Interviewer: The target is a DUF7848 domain-containing protein from Streptomyces.

Target sequence: MRALLRHVVWRLGLASPVADLYAECVVCGERSPVVHDRDVEDGPEDWCIAHSGGHPSHRAFRAFVVSAWRTEPDDTVGDPSATG

Starting antibody Fv, numbered sequentially along each chain: VH: QVQLQQSGTELMRPGASVKISCKAFGYTFTRRYMNWMKQRPGQGLDWIGYISPKSGDTTNNRKFKGKATLTVDRSSSTAYMELSSLTSEDSAVYYCARDAPTGRAGDYWGQGTLVTVSA VL: DIVLTQSPTYLAVSLGQRATISCRASESLYRTGNDDLHWYQQKPGQPPKLLIYRASNLASGIPARFSGSGSRTDFTLTINPVETDDVATYYCQQGWGEIITFGSGTKLEIK

Structure prediction before any mutation:
């Protein structure tokens, strides 16, 4: 007996329309403020430049973009017997 | 200082359309999203949507799809919201609010625009 | 949509005492090191005023007797001590989801 299972195709999408943006100094571990727009004044890029200005030996940074994701079942797929 | 000045009270009839303005002062208009909220008397706040003044791109709450149209005029630093096909359910105070860079919060709000729809 | 449930709906507090307002989110609001939950004060005939942003950060010009705490789904606004100027309605608001939503409000009165 074939089970009545619905074949579900999953899609990956954004759970939030914004990402978290920040930088971290590799030498001391300090972090910039977290922002949601790279073009904002005093964002992570400006922070890194200012950080080196106050700590001239601190010249390496990691930049982070953190996105929120969510999966959802594709509502347009309803035939559990479908095959490629 | 940062200020949002909204257009004045609107007394409207059902079926008409109204366009509300929100003029921004004291900051670079194109560098912050503009939100719009609805508040009916004695009730809480509904978010209508936001617009990027830089690109003109909008995101609307599905509750207001087809009801509210958001636009901007960059040369005058003014955001607009047009409400169409007015009914008594559209009677409310409407606010514009500037988006904060560190979160999706309204850090400065306009004074509000009262829209009254009556036969 | 993320639902925000505020409690209580009405709160009466004696002058000089502590007021505590709760906001519960239907899903986690946590982001990188903080939460996308904000608090507003609204007096009659005025627009809302931002009090607390990202759960616990005091907005510019807001007295230190206002504070925010909590994380993920459970958040609290605390007013200590309560003063006469604090008579207002308070709203929480989330910015995490695609659709921004507000709590239904808590009306604070002096008893």
């Amino acid at each position: 007996m074939r089970a009545l299972l619905r074949h579900v195709v999953w899609r990956l999408g954004l759970a939030s329309p914004v990402a978290d943006l920040y930088a971290e100094c590799v030498v001391c571990g300090e972090r910039s403020p977290v922002v949601h727009d790279r073009d904002v004044e005093d964002g992570p890029e400006d922070w890194c430049i200012a950080h080196s200005g106050g700590h001239p030996s601190h010249r390496a940074f990691r930049a982070f973009v953190v996105s929120a994701w969510r999966t959802e079942p594709d509502d347009t797929v309803g035939d559990p017997s479908a095959t490629g | 200082q940062v200020q949002l000045q909204q257009s004045g009270t609107e007394l409207m009839r059902p079926g008409a359309s109204v366009k509300i303005s929100c003029k921004a002062f004291g900051y670079t208009f194109t560098r912050r999203y503009m939100n719009w909220m609805k508040q009916r008397p004695g009730q809480g706040l509904d978010w209508i949507g936001y617009i990027s003044p830089k690109s003109g791109d909008t995101t609307n709450n599905r509750k207001f799809k087809g009801k509210a149209t958001l636009t901007v005029d960059r040369s005058s630093s003014t955001a607009y919201m047009e409400l169409s096909s007015l009914t008594s359910e559209d009677s409310a105070v409407y606010y514009c609010a500037r988006d904060a860079p560190t979160g999706r919060a309204g850090d400065y709000w306009g004074q509000g625009t009262l829209v009254t729809v009556s036969a | 949509d993320i639902v925000l449930t505020q409690s209580p709906t009405y709160l009466a507090v004696s002058l000089g005492q502590r007021a505590t307002i709760s906001c519960r989110a239907s899903e986690s609001l946590y982001r990188t090191g903080n939460d996308d939950l904000h608090w507003y004060q609204q007096k009659p005939g005025q627009p809302p005023k931002l009090l607390i942003y990202r759960a616990s950060n005091l907005a510019s010009g807001i007295p230190a007797r206002f504070s925010g705490s909590g994380s993920r789904t459970d958040f609290t606004l605390t007013i200590n001590p309560v003063e006469t100027d604090d008579v207002a309605t308070y709203y929480c608001q989330q910015g995490w989801g695609e659709i921004i939503t507000f709590g239904s409000g808590t009306k604070l009165e002096i008893k």

Designer: Every structure and effect on binding here is a computational prediction, not a measurement.

Interviewer: Is the variant with heavy-chain R31F, Y33R and P101K a gain, a loss or neutral?

Designer: A predicted gain, so it becomes the parent. Phe31 trades a hydrogen bond to target Asp39 for packing along Asp39, Val40 and Glu41. Lys101 packs against target Val35, Val40 and Glu41 and hydrogen-bonds to Glu41's backbone, where proline only grazed the valines. Arg33 makes light contact, and heavy-chain Arg32 gains a salt bridge to Glu41. Positive charge plausibly suits this acidic loop, though no mutation is isolated.

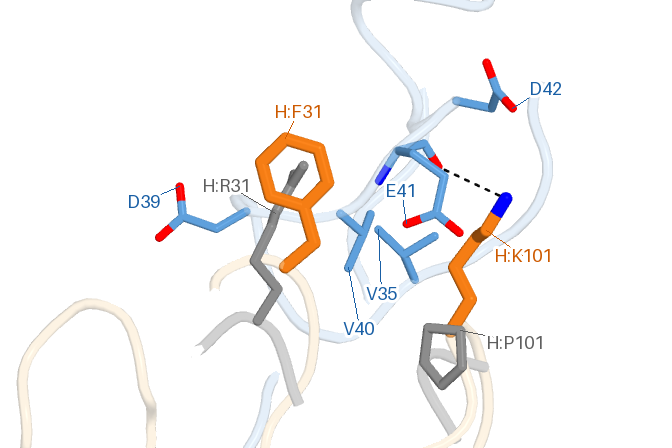
Heavy-chain P101K and R31F near target Val35 and Asp39 to Asp42, with old side chains gray, new ones orange and target residues blue. The close-ups each come from a single predicted structure, whose polar contacts are dashed; the text follows the consensus of the predictions, so the two can differ.

Interviewer: Good or bad for binding: heavy-chain T30I with R32K?

Designer: Bad, by prediction. Ile30 loses threonine's faint touch on target Asp39, and Lys32 loses the salt bridge to target Glu41. Lysine keeps the charge but may lack the reach of arginine's guanidinium.

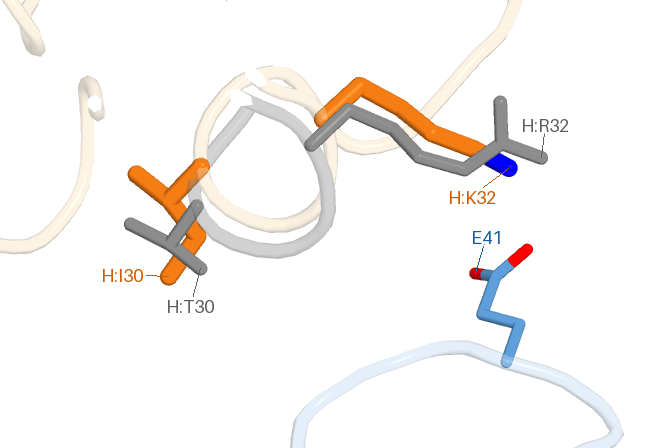
Heavy-chain R32K and T30I, with target Glu41.

Interviewer: Do light-chain E27A, R31Q and D36E make a weaker binder?

Designer: Yes, predicted weaker. Ala27 gives up the salt bridge to target Arg70. Gln31 still hydrogen-bonds to target Asp20, but lacks arginine's salt bridge there and its hydrogen bonds to Ser16 and Val18. Glu36 loses only a marginal contact, so the broken charge pairs are likelier causes.

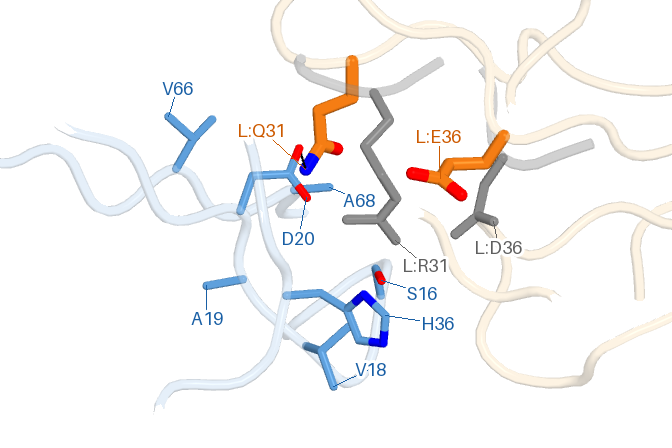
Light-chain R31Q and D36E, with target residues including Ser16, Val18, Asp20 and His36.

Interviewer: Do heavy-chain T102Y and light-chain D35N bring stronger binding than the parent's?

Designer: Yes, stronger binding is predicted, and both carry forward. Threonine only skimmed target Val34 to His36, whereas Tyr102 packs on Pro33 and Val35, nonpolar partners for its ring. Light-chain position 35 has no steady contact either way, although removing its negative charge might help near an acidic target.

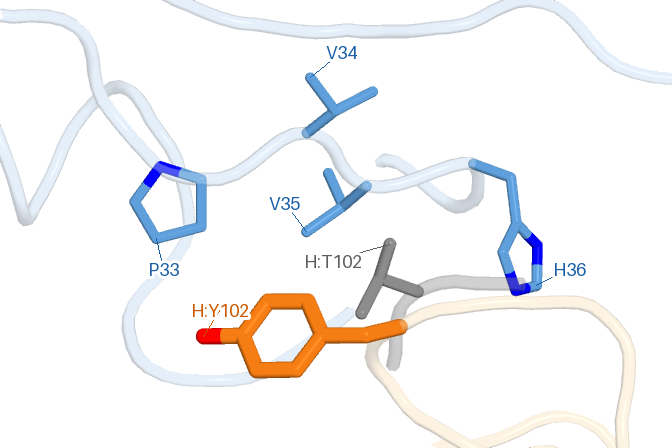
Heavy-chain T102Y beside target Pro33 to His36.

Interviewer: How does binding shift, if at all, with heavy-chain T30R and R104T plus light-chain E27D?

Designer: The prediction shifts sharply downward. Arg104 lay against target Pro17, Val18 and His36; the short threonine reaches none, and heavy-chain Tyr102 loses its packing too. Asp27 keeps the bridge to target Arg70 and Arg30 remains peripheral, which makes R104T my main suspect.

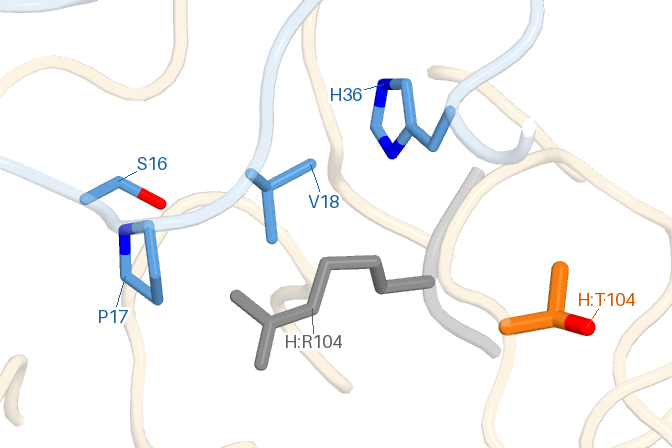
Heavy-chain R104T, with target Ser16, Pro17, Val18 and His36.

Interviewer: Briefly, how do heavy-chain T30H and light-chain E98V change binding?

Designer: They erode predicted binding badly. Val98 packs on target Pro17, which glutamate only brushed, while His30 has no steady contact. Heavy-chain Arg33 and Arg104 lose packing on target Asp37 and His36, respectively, but the contacts don't readily explain so large a drop.

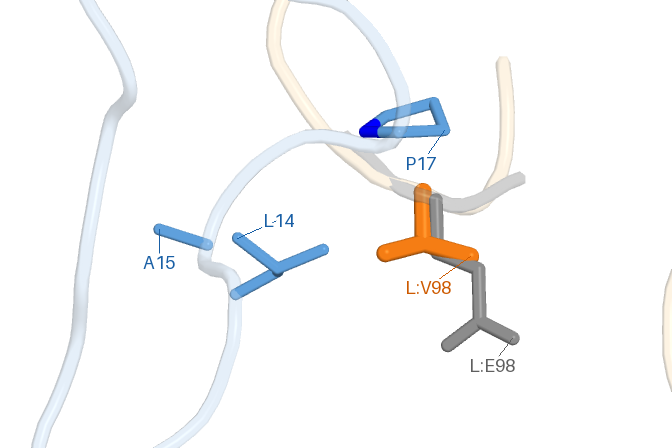
Light-chain E98V near target Leu14, Ala15 and Pro17.

Interviewer: How would you label heavy-chain R33K with light-chain R31P?

Designer: A predicted loss. Lys33 keeps the salt bridge that arginine makes with target Asp37 in this parent, but not the packing. Pro31, with neither charge nor hydrogen-bond donor, loses all hold on target Ser16, Val18 and Asp20, probably the greater cost.

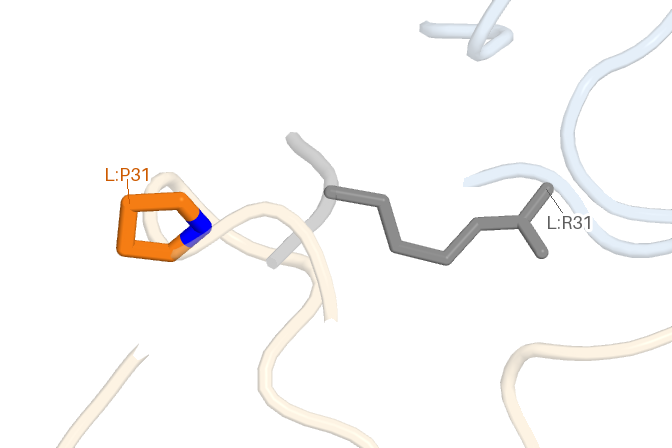
Light-chain R31P, with the old binder laid onto the new pose and no target residue close enough to draw.

Interviewer: Are heavy-chain F31H and light-chain R54M good or bad?

Designer: Neither, as modelled, so the parent stays. His31 packs on target Glu41 as phenylalanine did. Met54 drops the hydrogen bond to target Val34's backbone, while light-chain Thr32 exchanges packing on Val34 for a backbone hydrogen bond to target Asp20. Both positions appear to have some latitude.

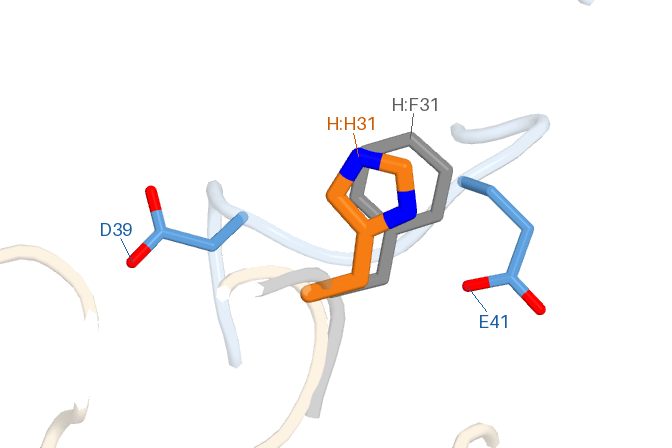
Heavy-chain F31H beside target Asp39 and Glu41.

Interviewer: Is binding weaker with heavy-chain F31P and G103K plus light-chain N34Y?

Designer: Yes, predicted far weaker, with no reliable placement on the target. In the parent, Phe31 packs on target Glu41, Gly103's backbone hydrogen-bonds to target His36, and Asn34 grazes target Val34. Adding proline or removing glycine could distort the loops, but that is conjecture.

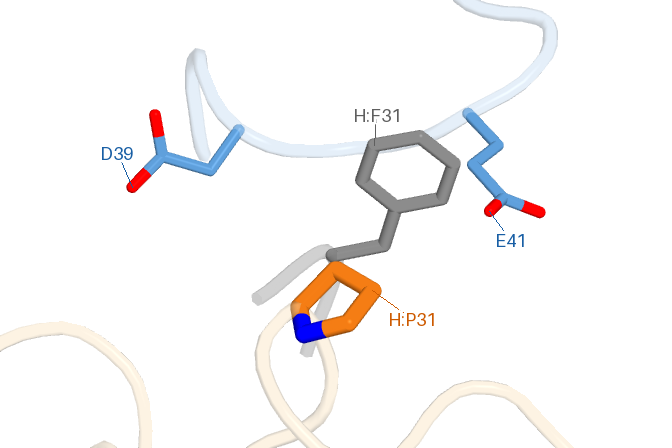
Heavy-chain F31P, with target Asp39 and Glu41.

Interviewer: Do heavy-chain Y102G and light-chain R31K strengthen binding?

Designer: No, predicted binding weakens greatly, and the docking is too uncertain to read contacts. Glycine removes the ring that covered target Pro33 and Val35, and lysine may not reproduce arginine's hydrogen-bond network around target Asp20.

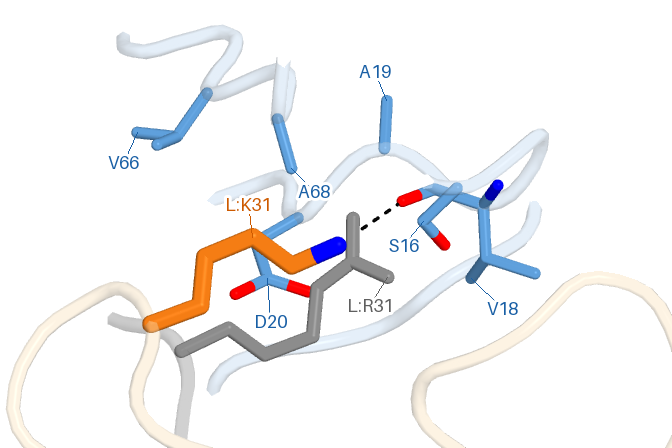
Light-chain R31K, with target residues including Ser16, Val18 and Asp20.

Interviewer: Which way does binding move with heavy-chain R33S and light-chain T32G?

Designer: Steeply downward in the prediction, again without a trustworthy pose. Serine cannot form Arg33's salt bridge to target Asp37. Glycine lacks the side chain with which Thr32 packs on target Asp20, Tyr22 and Val34, along with a hydroxyl for hydrogen bonding. Either loss could matter.

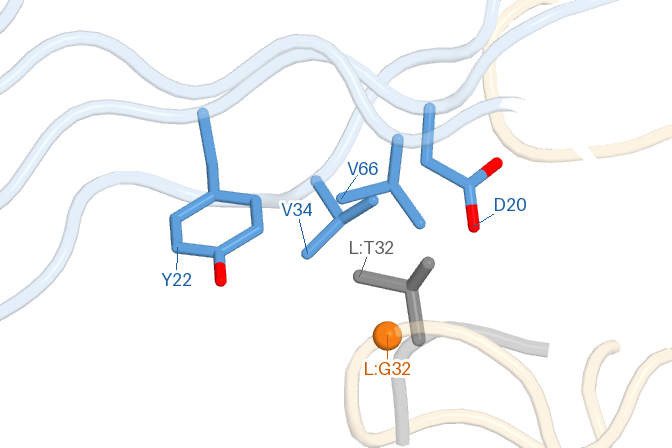
Light-chain T32G among target Asp20, Tyr22, Val34 and Val66.

Interviewer: What do heavy-chain F31Y and D99G do alongside light-chain R31K?

Designer: They erode predicted binding severely, leaving the complex unresolved. Tyr31 keeps the ring that met target Glu41, and Asp99 only brushed target His36, though glycine might loosen its loop. R31K recurs from another large loss, which is suggestive, but it never appears alone.

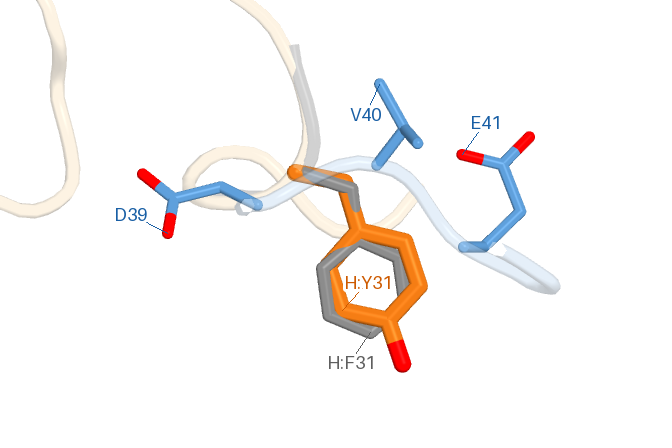
Heavy-chain F31Y near target Asp39, Val40 and Glu41, with the variant laid onto the earlier design's pose.

Interviewer: Gain, loss or neutral for heavy-chain F31S with K101L?

Designer: A large predicted loss. Ser31 still contacts target Glu41. Leu101 packs on target Val35, Val40 and Asp42, but lysine's hydrogen bonds to the Glu41 and Asp42 backbone disappear, as does heavy-chain Arg32's salt bridge. Nonpolar packing seems a poor substitute for polar contacts with this acidic loop.

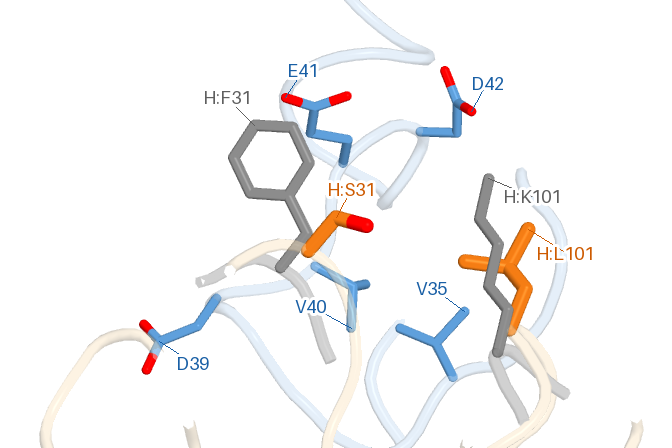
Heavy-chain K101L and F31S, with target Val35 and Asp39 to Asp42.

Interviewer: And light-chain E27W with A59Q, good or bad?

Designer: Good, as computed, making this the parent. Trp27 replaces the salt bridge to target Arg70 with packing, possibly a cation–pi interaction. Position 59 has no steady contact before or after. Heavy-chain Asp99 also gains a hydrogen bond to target His36, though it now sits near the like-charged Asp37, so tryptophan's share is uncertain.

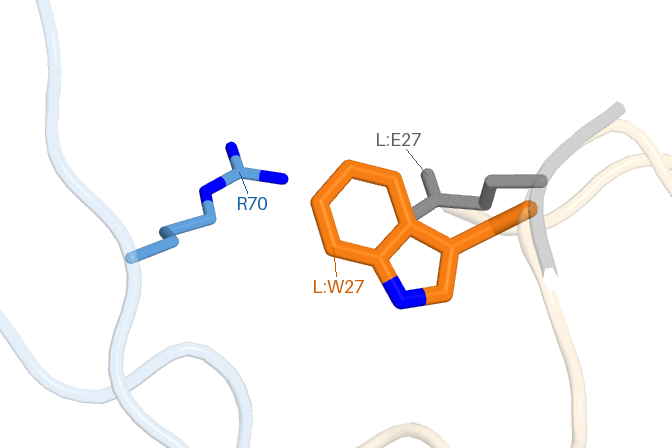
Light-chain E27W beside target Arg70.

Interviewer: Do heavy-chain R32K and light-chain W27T weaken binding?

Designer: Yes, the predicted binding is much weaker. Lys32 again loses the bridge to target Glu41, and Thr27 doesn't engage target Arg70. Light-chain Trp96 also loses its packing on target Ala68. Both edges of the interface appear to loosen.

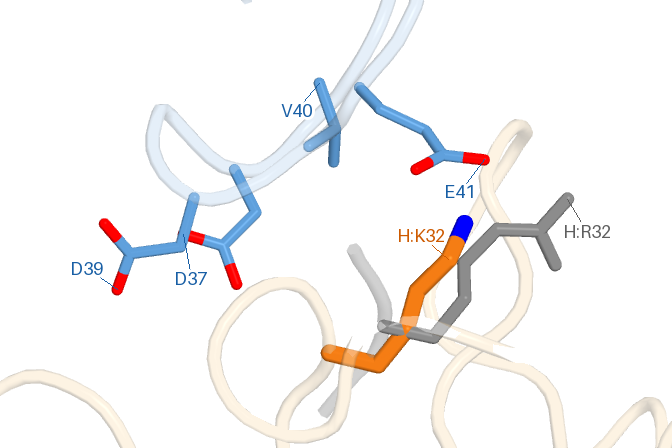
Heavy-chain R32K, with target Asp37, Asp39, Val40 and Glu41.

Interviewer: Which design is best overall?

Designer: The one carrying heavy-chain R31F, Y33R, P101K and T102Y with light-chain E27W, D35N and A59Q. Its predicted binding is far better than the start's, with a confidently modelled interface.

Final sequence: VH: QVQLQQSGTELMRPGASVKISCKAFGYTFTFRRMNWMKQRPGQGLDWIGYISPKSGDTTNNRKFKGKATLTVDRSSSTAYMELSSLTSEDSAVYYCARDAKYGRAGDYWGQGTLVTVSA VL: DIVLTQSPTYLAVSLGQRATISCRASWSLYRTGNNDLHWYQQKPGQPPKLLIYRASNLQSGIPARFSGSGSRTDFTLTINPVETDDVATYYCQQGWGEIITFGSGTKLEIK

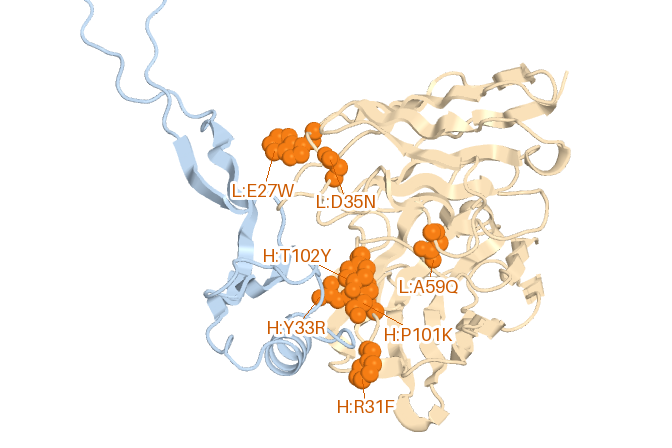
The whole final complex, with the target pale blue, the binder pale orange and side chains that differ from the start as orange spheres.

Interviewer: What does this target want from a binder?

Designer: The predictions favor positive side chains facing its acidic loop from Asp37 to Asp42: heavy-chain Arg32, Arg33 and Lys101. They favor a ring at heavy-chain 102 over target Pro33 and Val35, and the long heavy-chain Arg104 against target Val18 and His36. Heavy-chain 31 accommodates phenylalanine or histidine.

On the light chain, they favor Arg31 and Thr32 holding target Asp20, and tryptophan at 27 against target Arg70. Light-chain Trp96 packs around target Ala15 and Ala68, though it is never varied.

They disfavor swapping these arginines for lysine, trimming contacting side chains to very small ones, and putting proline at position 31 of either chain. Since mutations always come in groups, each single-position preference remains an inference.